# Reshaping a nanobody against the response regulator NasT

A histidine juts from the start of a helix on the response regulator NasT, ahead of a stretch where small nonpolar side chains mingle with acidic ones. In the starting design, a nanobody (VHH) cradled this histidine between its framework and CDR2, while all three CDR loops met the helix. Structures and binding effects alike come from computational prediction, and none was measured in a laboratory.

Target sequence: MALRILVAEHDHVTACDLCDTVAEAGYEVEGPHDGITTTIEACQSLRPDLVILDIALSDGMGHELAQRLLDDNVPVILHSERDAVPDVAARFPRATTLAKPCPPADLLGAVSRVLMPA

Starting nanobody: QVQLVESGGGLVQPGGSLRLSCAASGRGGSLSSFSLMAWFRQAPGQGLEAVATISGRGGRTYYADSVKGRFTISRDNSKNTLYLQMNSLRAEDTAVYYCAAKQSLMGDLDYWGQGTLVTVSS

Predicted structure:
């Protein structure tokens, strides 16, 4: 059974890249989703093992979504603009925060660490 | 070396249809070598908007909300051509449409066409 990763990202190119990167590594992909409503519905339908989330979702609800996922003990990787990383990481210390642009190896390394801690 | 050339733009009435083509050529310009291709548009005085995206081997597609259900992105590897089928056109679809592509996952969109003008007007 492949581990299931949900991708919440509003930018088309980034969304496709994230989905393709994790799919090529053998994970099941849910998404992409571009706002809190479709993301929460997907999580309720089938709980993902990990959510990769861009804080800058098109509906402006990225911070709220991150908090709700972490409160529900869903592992979260935040994929954030480099200038915003210090603030995002400080606000969500239980999440892993990665700066855009993120090379595929760095993304997959973070995914592996979050899903299979040493 | 990679070249992208758009065609199929023109003047069309609201409710009409157009199919845009993006022919790829040059060394490294096989559609199968791109990790992603996309259509962007730019209306006068506006920024670039991603309209539709198709990913490499998996064929994953993504559409802007403003075009969902009306536009379809597709490609034909045997003709080395990307398409955008645009149905139920509206005045707000008036823009220059650009074909773009990249070869590396998480890399930059390095290849751009010159654009083709679509005008939707009575």
């Amino acid at each position: 059974m492949a581990l299931r990763i949900l991708v919440a990202e509003h930018d088309h190119v980034t969304a496709c890249d994230l989905c393709d990167t994790v799919a090529e590594a053998g994970y099941e992909v849910e998404g992409p989703h571009d706002g809190i409503t479709t993301t929460i519905e997907a999580c309720q339908s089938l709980r993902p093992d990990l959510v990769i989330l861009d804080i800058a979702l098109s509906d402006g609800m990225g911070h709220e979504l991150a908090q709700r996922l972490l409160d529900d003990n869903v592992p979260v990787i935040l994929h954030s603009e480099r200038d915003a990383v210090p603030d995002v990481a400080a606000r969500f210390p239980r999440a892993t925060t990665l700066a855009k642009p993120c090379p595929p190896a760095d993304l997959l390394g973070a995914v592996s660490r979050v899903l299979m801690p040493a | 070396q990679v070249q992208l050339v758009e065609s199929g733009g023109g003047l069309v009435q609201p409710g009409g249809s157009l199919r845009l083509s993006c022919a790829a050529s040059g060394r490294g310009g096989s559609l199968s070598s791109f990790s992603l291709m996309a259509w962007f548009r730019q209306a006068p005085g506006q920024g670039l908007e991603a309209v539709a995206t198709i990913s490499g081997r998996g064929g994953r597609t993504y559409y802007a909300d403003s075009v969902k259900g009306r536009f379809t992105i597709s490609r034909d590897n045997s003709k080395n051509t990307l398409y955008l089928q645009m149905n139920s056109l509206r005045a707000e679809d008036t823009a220059v449409y650009y074909c773009a592509a990249k070869q590396s996952l998480m890399g930059d969109l390095d290849y751009w066409g010159q654009g083709t003008l679509v005008t939707v007007s009575s």

Residues are numbered sequentially along each chain, with no antibody numbering scheme. Every edit was made in the nanobody, and each step was compared with the best design up to that point, called the reference.

## CDR3 and the proline-rich loop

Step 1 was M106->Y in CDR3, and with this edit recognition of the target was predicted to improve. The methionine had rested against target D17, L18, C102 and P104, with a backbone hydrogen bond to D17. The tyrosine lay instead along the target's P101, C102, P103 and P104. Aromatic rings stack well on prolines, which may explain the gain. Elsewhere, binder T53 picked up a hydrogen bond to the target histidine, H12. This variant became the reference.

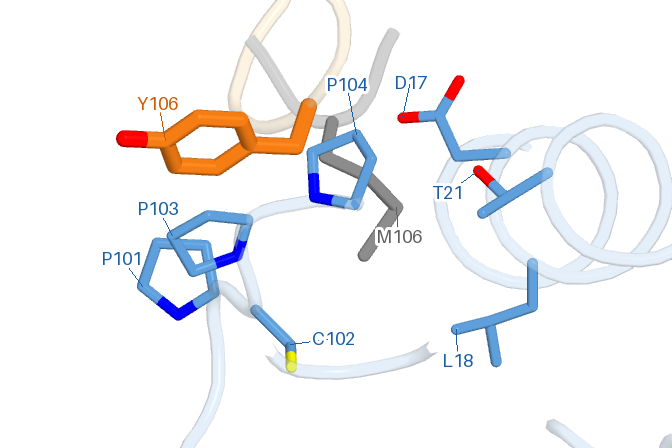
M106->Y beside target D17, L18 and P101 to P104, with the old side chain in gray, the new one in orange and target residues in blue. Only one of the repeated predictions is pictured each time, with dashes for its possible hydrogen bonds; the text counts only contacts that most of the models share.

## The base of CDR2

For the Y62->F variant in step 2, predicted affinity fell relative to the reference. The tyrosine had touched target C16, C19 and P32. The phenylalanine kept P32 but otherwise met target H12, A15 and D34, and the nanobody shifted enough for its L105 to leave target P104. Only a hydroxyl had been removed, so that group may have helped to position the binder, although it had no evident hydrogen bond partner at this stage.

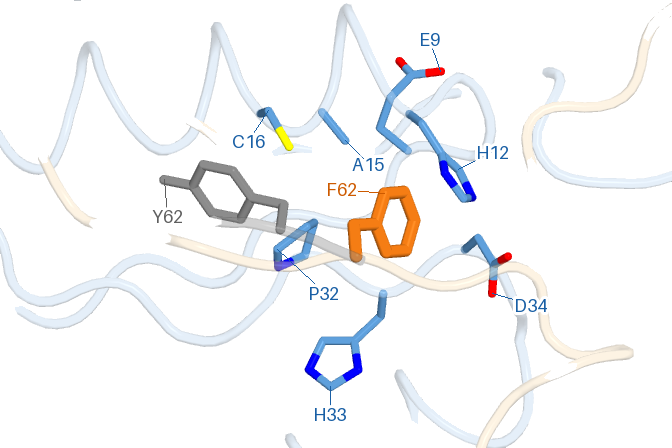
Y62->F among target H12, A15, C16, P32 and D34.

In step 3, the Y62->E edit hurt predicted binding badly. The variant could not be placed reliably on the target, so its contacts were unknown. Glutamate probably suited the position poorly because it replaced a broad ring with a negative charge, facing a nonpolar patch on an otherwise acidic surface. Y62 stayed.

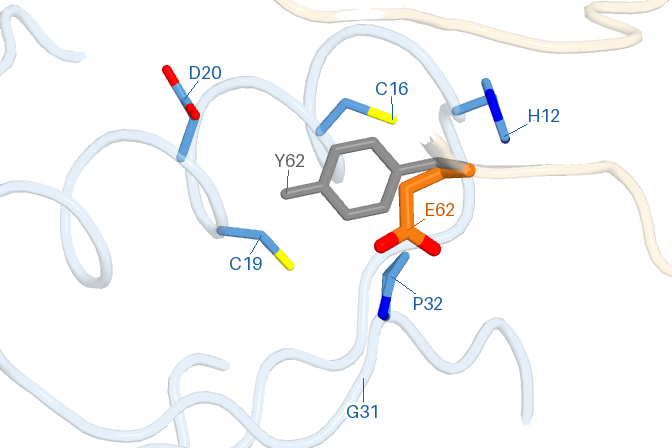
Y62->E laid onto the reference pose, near target H12, C16, C19, D20 and P32.

## Around target V13

The L36->V/L109->I variant of step 4 showed poorer modelled binding and was dropped. In CDR1, V36 still met target V13, while in CDR3, I109 only grazed it, as the leucine had. Binder F40 lost its contact with V13, and binder T53 lost its hydrogen bond to target H12. Both new side chains branch close to the backbone and may have fitted less comfortably, but their effects could not be separated.

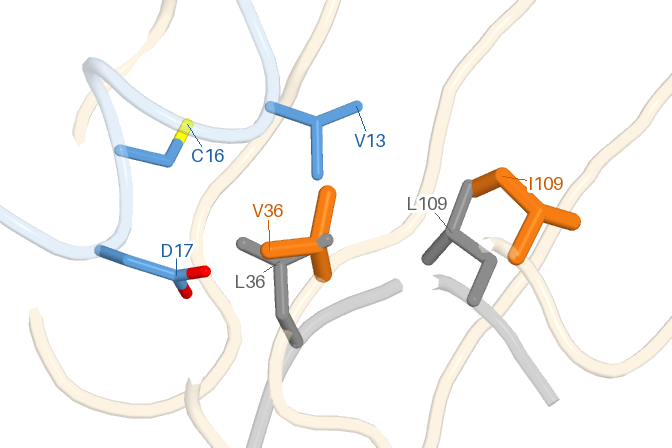
L36->V/L109->I with target V13, C16 and D17.

## The tips of CDR2 and CDR3

Step 5 introduced R57->Q/G58->R, and what followed was a steep decline in predicted binding. Binder R57 had formed a salt bridge with target E24, which the neutral glutamine hardly reached. The new R58 merely brushed target A23 and E24. Moving the positive charge one position along thus appeared to cost an ion pair without replacing it, and the reference stood.

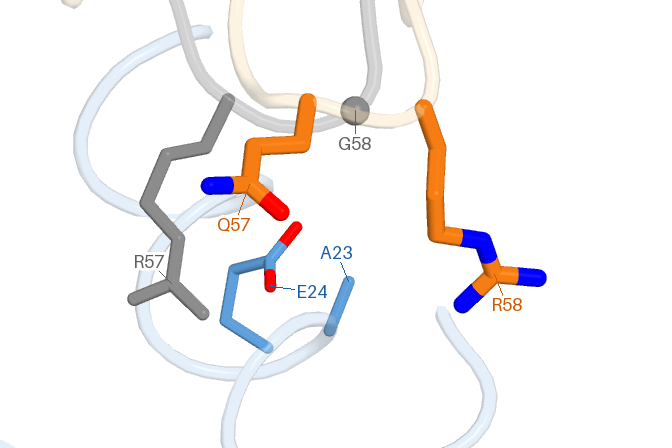
R57->Q/G58->R with target A23 and E24.

In step 6, the modelled grip of the Q103->D/Y106->F variant loosened. Position 103 made no lasting contact in either form. F106 left most of the proline-rich loop and settled on target D17, L18 and P104, much as the original methionine had. The missing hydroxyl could have been responsible, as could an extra negative charge on a binder facing an acidic site. Neither edit was kept.

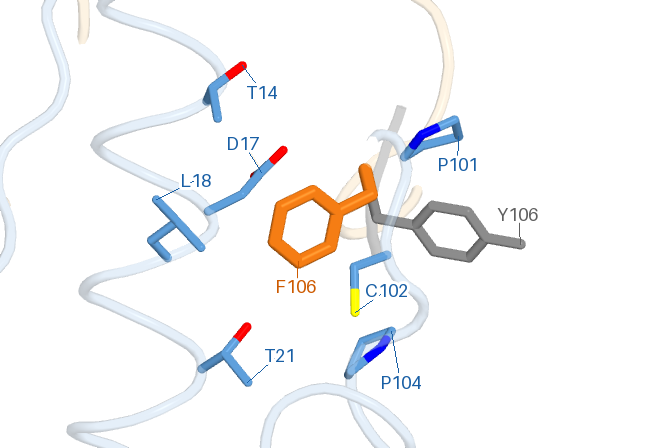
Y106->F with target D17, L18, T21, P101, C102 and P104.

## CDR2 along the acidic helix

When R60->F was made in step 7, recognition of the target was expected to improve. The arginine had formed a salt bridge with target D20 and touched A23. The phenylalanine spread across target C19, D20, A23 and V29, and the nanobody moved into a position where its R57 gained a backbone hydrogen bond to D20.

Covering this largely nonpolar patch was apparently worth more than the ion pair. Surface salt bridges often contribute little, because water already stabilizes both charges. The F60 variant became the reference.

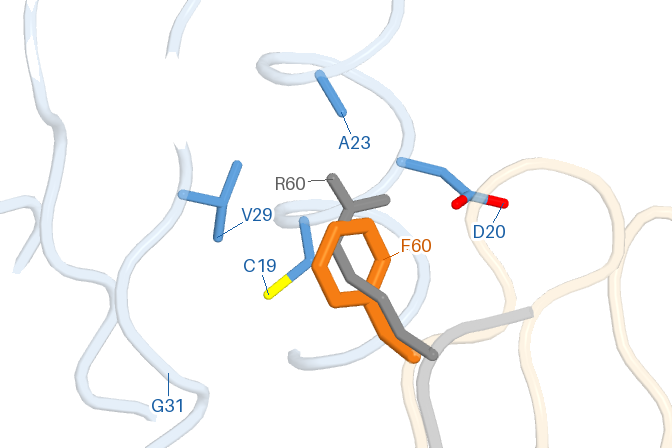
R60->F with the earlier binder laid onto the new pose, near target C19, D20, A23 and V29.

For the R57->F/G58->K variant in step 8, computed affinity rose above that of the reference. F57 gave up the salt bridge to target E24 but lay against D20, A23 and E24, while K58 added a contact with A23. Both positions kept their backbone hydrogen bonds to D20. The pair may have widened the contact surface while preserving the loop's positive charge, though neither edit could be credited alone. Both were carried forward.

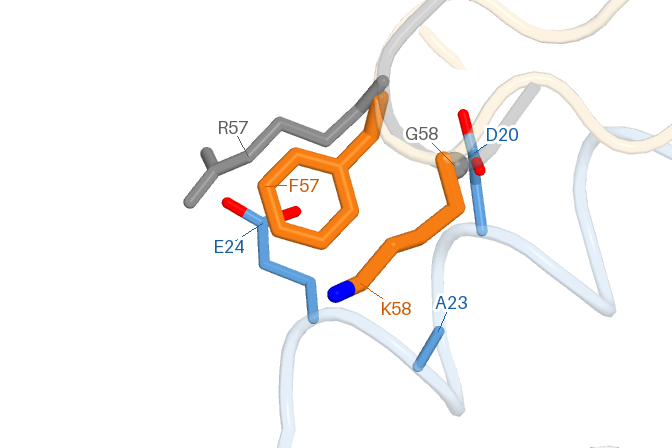
R57->F/G58->K with target D20, A23 and E24.

## The middle of the helix

In step 9, the L36->V/S55->T edits hurt predicted binding severely and were discarded. The shorter V36 only skimmed target V13, C16 and D17. T55 kept the serine's contacts with target C16 and D20, including the hydrogen bond to D20. However, two nearby hydrogen bonds disappeared: one from binder T53 to target H12, and a backbone bond from binder G56 to target D20. Together, these conservative edits seemed to disturb how CDR2 sat on the helix.

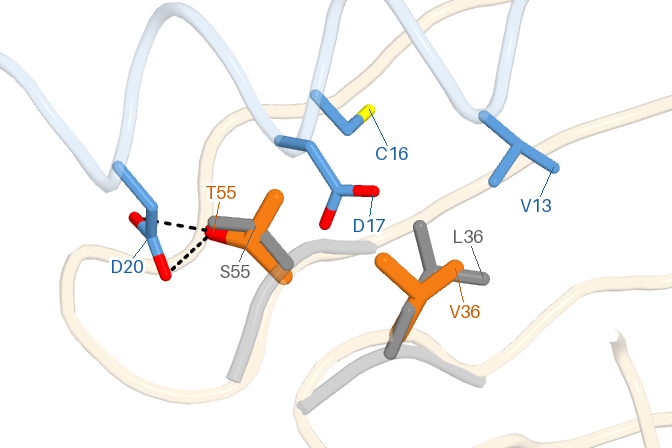
L36->V/S55->T with target V13, C16, D17 and D20.

## The binder's aromatic side chains

The F60->I/Y62->L variant of step 10 showed poorer predicted binding, so both rings stayed. I60 touched target C19 and P32 but no longer covered D20, A23 or V29. In the reference, Y62 had by now formed hydrogen bonds to the backbone of target E9 and H10, which a leucine side chain cannot make. Nonpolar character alone was apparently not enough at this pair of positions.

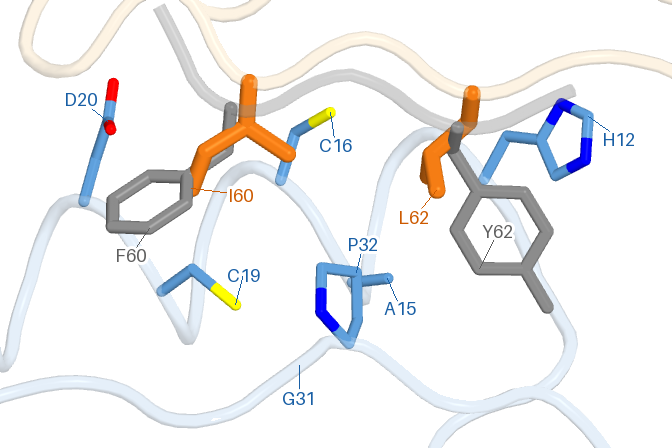
F60->I/Y62->L with target H12, C16, C19, D20 and P32.

Introducing F57->R/Y106->R in step 11 brought no appreciable shift in computed binding. R57 kept the backbone hydrogen bond to target D20, and binder K58 gained a contact with target E24. Y106, which in this reference formed hydrogen bonds to target D17 and T21, gave way to an arginine that touched only P104. Added attraction to the acidic surface may have offset the lost contacts. The reference was left unchanged.

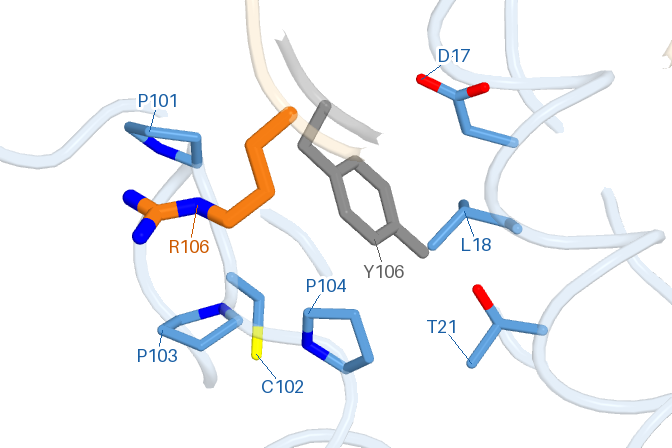
Y106->R with target D17, T21 and P101 to P104.

## CDR2 over target H12 and C16

With T53->Y in step 12, the nanobody's predicted grip loosened. The threonine had fitted against target H12 and C16 and formed a hydrogen bond to the histidine. The tyrosine touched target H12 and V13 without that bond, and binder A50 lost its own contact with H12. The ring was probably too bulky for this space, and T53 was retained.

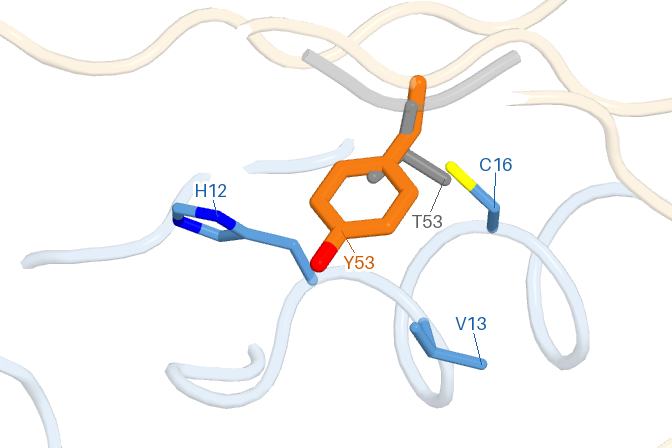
T53->Y with target H12, V13 and C16.

Once T53->V/K58->P was made in step 13, recognition of the target was predicted to deteriorate sharply. No trustworthy arrangement of the complex emerged. Valine resembles threonine in shape but lacks the hydroxyl for bonding to target H12. Proline removed a positive charge and a backbone NH at a position whose backbone had bonded to target D20. Either edit could have done the damage, and both were dropped.

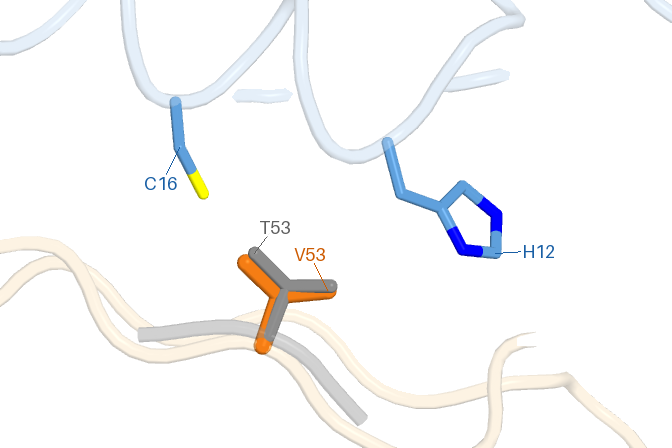
T53->V with target H12 and C16.

For the S55->T variant in step 14, predicted affinity fell far below that of the reference, and the modelled complex was too uncertain to read. The serine had nestled against target C16 and D20, with a hydrogen bond to the latter. Threonine keeps the hydroxyl, so its extra methyl group was the likely problem in such close quarters. This edit alone might therefore have accounted for the decline in step 9. S55 stayed.

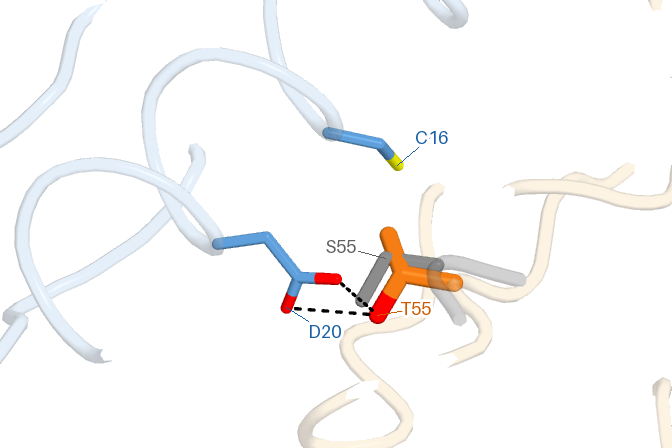
S55->T with target C16 and D20.

## Around target D20 and E24

In step 15, the F57->E edit greatly hurt modelled binding and was rejected. The ring's contacts with target D20, A23 and E24 vanished, as did the backbone hydrogen bonds from binder positions 56 and 57 to D20. The glutamate sat close to target E24, and repulsion between the two acids plausibly pushed the loop away.

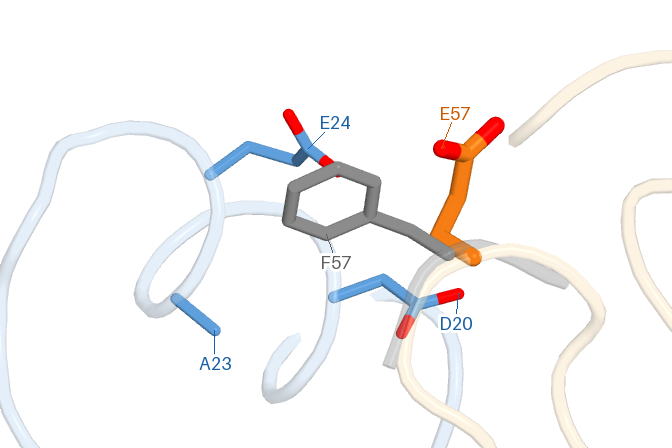
F57->E with target D20, A23 and E24.

The G59->L variant of step 16 showed poorer computed binding. Both residues barely reached target D20, so the contacts did not explain the result. Glycine allows backbone angles that are costly for other residues, and the CDR2 turn may have depended on that freedom. G59 was kept.

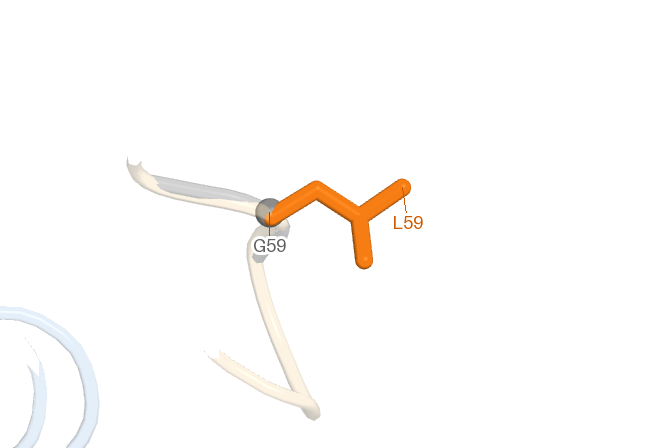
G59->L, with no target residue near enough to be drawn.

Step 17 introduced F60->V, which gave a large decline in predicted binding. The variant had no dependable placement on the target. Valine was presumably too short to span target C19, D20, A23 and V29 as the ring had, in keeping with the reduced reach of isoleucine in step 10. F60 remained.

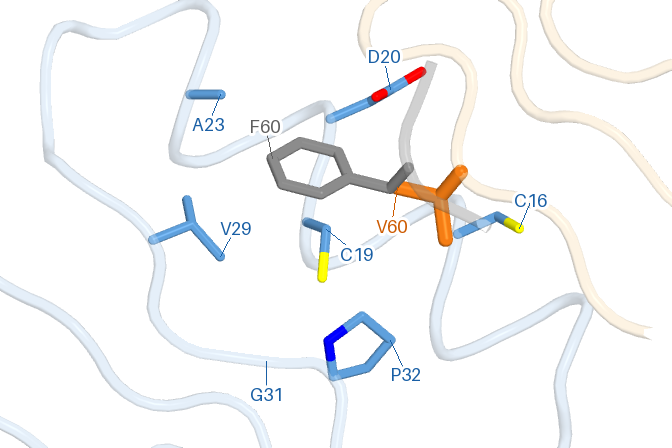
F60->V with target C19, D20, A23, V29 and P32.

In step 18, the predicted grip of the S35->N/F57->R variant tightened. In CDR1, N35 made only glancing contact with target D17 and D20. R57 kept the backbone hydrogen bond to D20 and formed salt bridges with both D20 and E24, while binder K58 gained contacts with the same two acids.

Unlike the arginine removed in step 8, this one had a lysine beside it, and unlike the one in step 11, it was accompanied by Y106. Charge pairing was the most visible explanation, though a contribution from N35 could not be excluded. Both edits were kept.

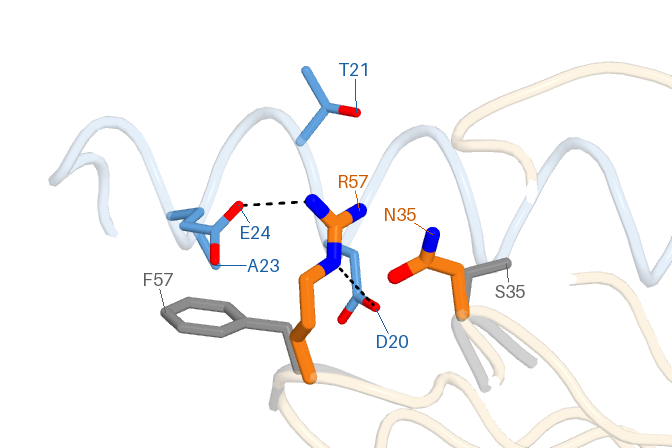
S35->N/F57->R with target D20, T21, A23 and E24.

## The whole interface

The design from step 18 was the best overall and was predicted to bind far better than the starting nanobody, with a confidently modelled interface. It carried S35->N/G58->K/R60->F/M106->Y, position 57 having returned to its original arginine.

Final nanobody: QVQLVESGGGLVQPGGSLRLSCAASGRGGSLSSFNLMAWFRQAPGQGLEAVATISGRKGFTYYADSVKGRFTISRDNSKNTLYLQMNSLRAEDTAVYYCAAKQSLYGDLDYWGQGTLVTVSS

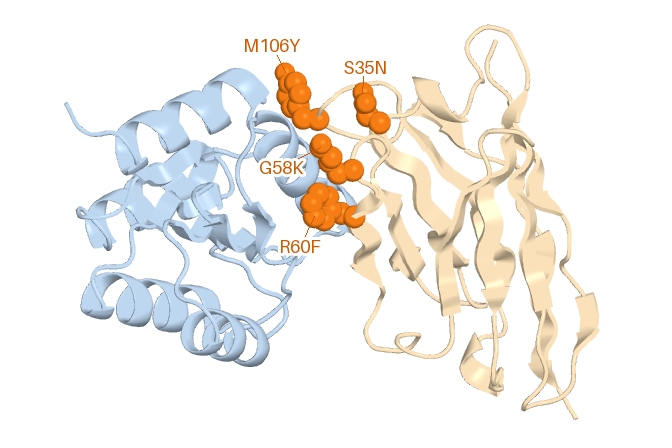
The whole final complex, with the target in pale blue, the binder in pale orange and the side chains that differ from the start as orange spheres.

The predictions favored a binder whose CDR2 carried most of the interface. At its center they preferred small hydroxyl-bearing side chains, with T53 bonding to target H12 and S55 to target D20. At the loop tip they favored positive charge, with R57 and K58 facing target D20 and E24, followed by a glycine at 59. Phenylalanine was also accommodated at 57 alongside K58.

Around this polar center, the predictions favored aromatic rings: F60 over target C19, A23 and V29, Y62 between target H12 and P32, and Y106 along the target's P101 to P104. Binder L36 covered target V13, and binder K102, which was never edited, paired with target D17.

They disfavored acidic residues at binder positions 57 and 62, extra bulk at 53, 55 or 59, a small branched side chain at 60, and loss of the hydroxyl at 62.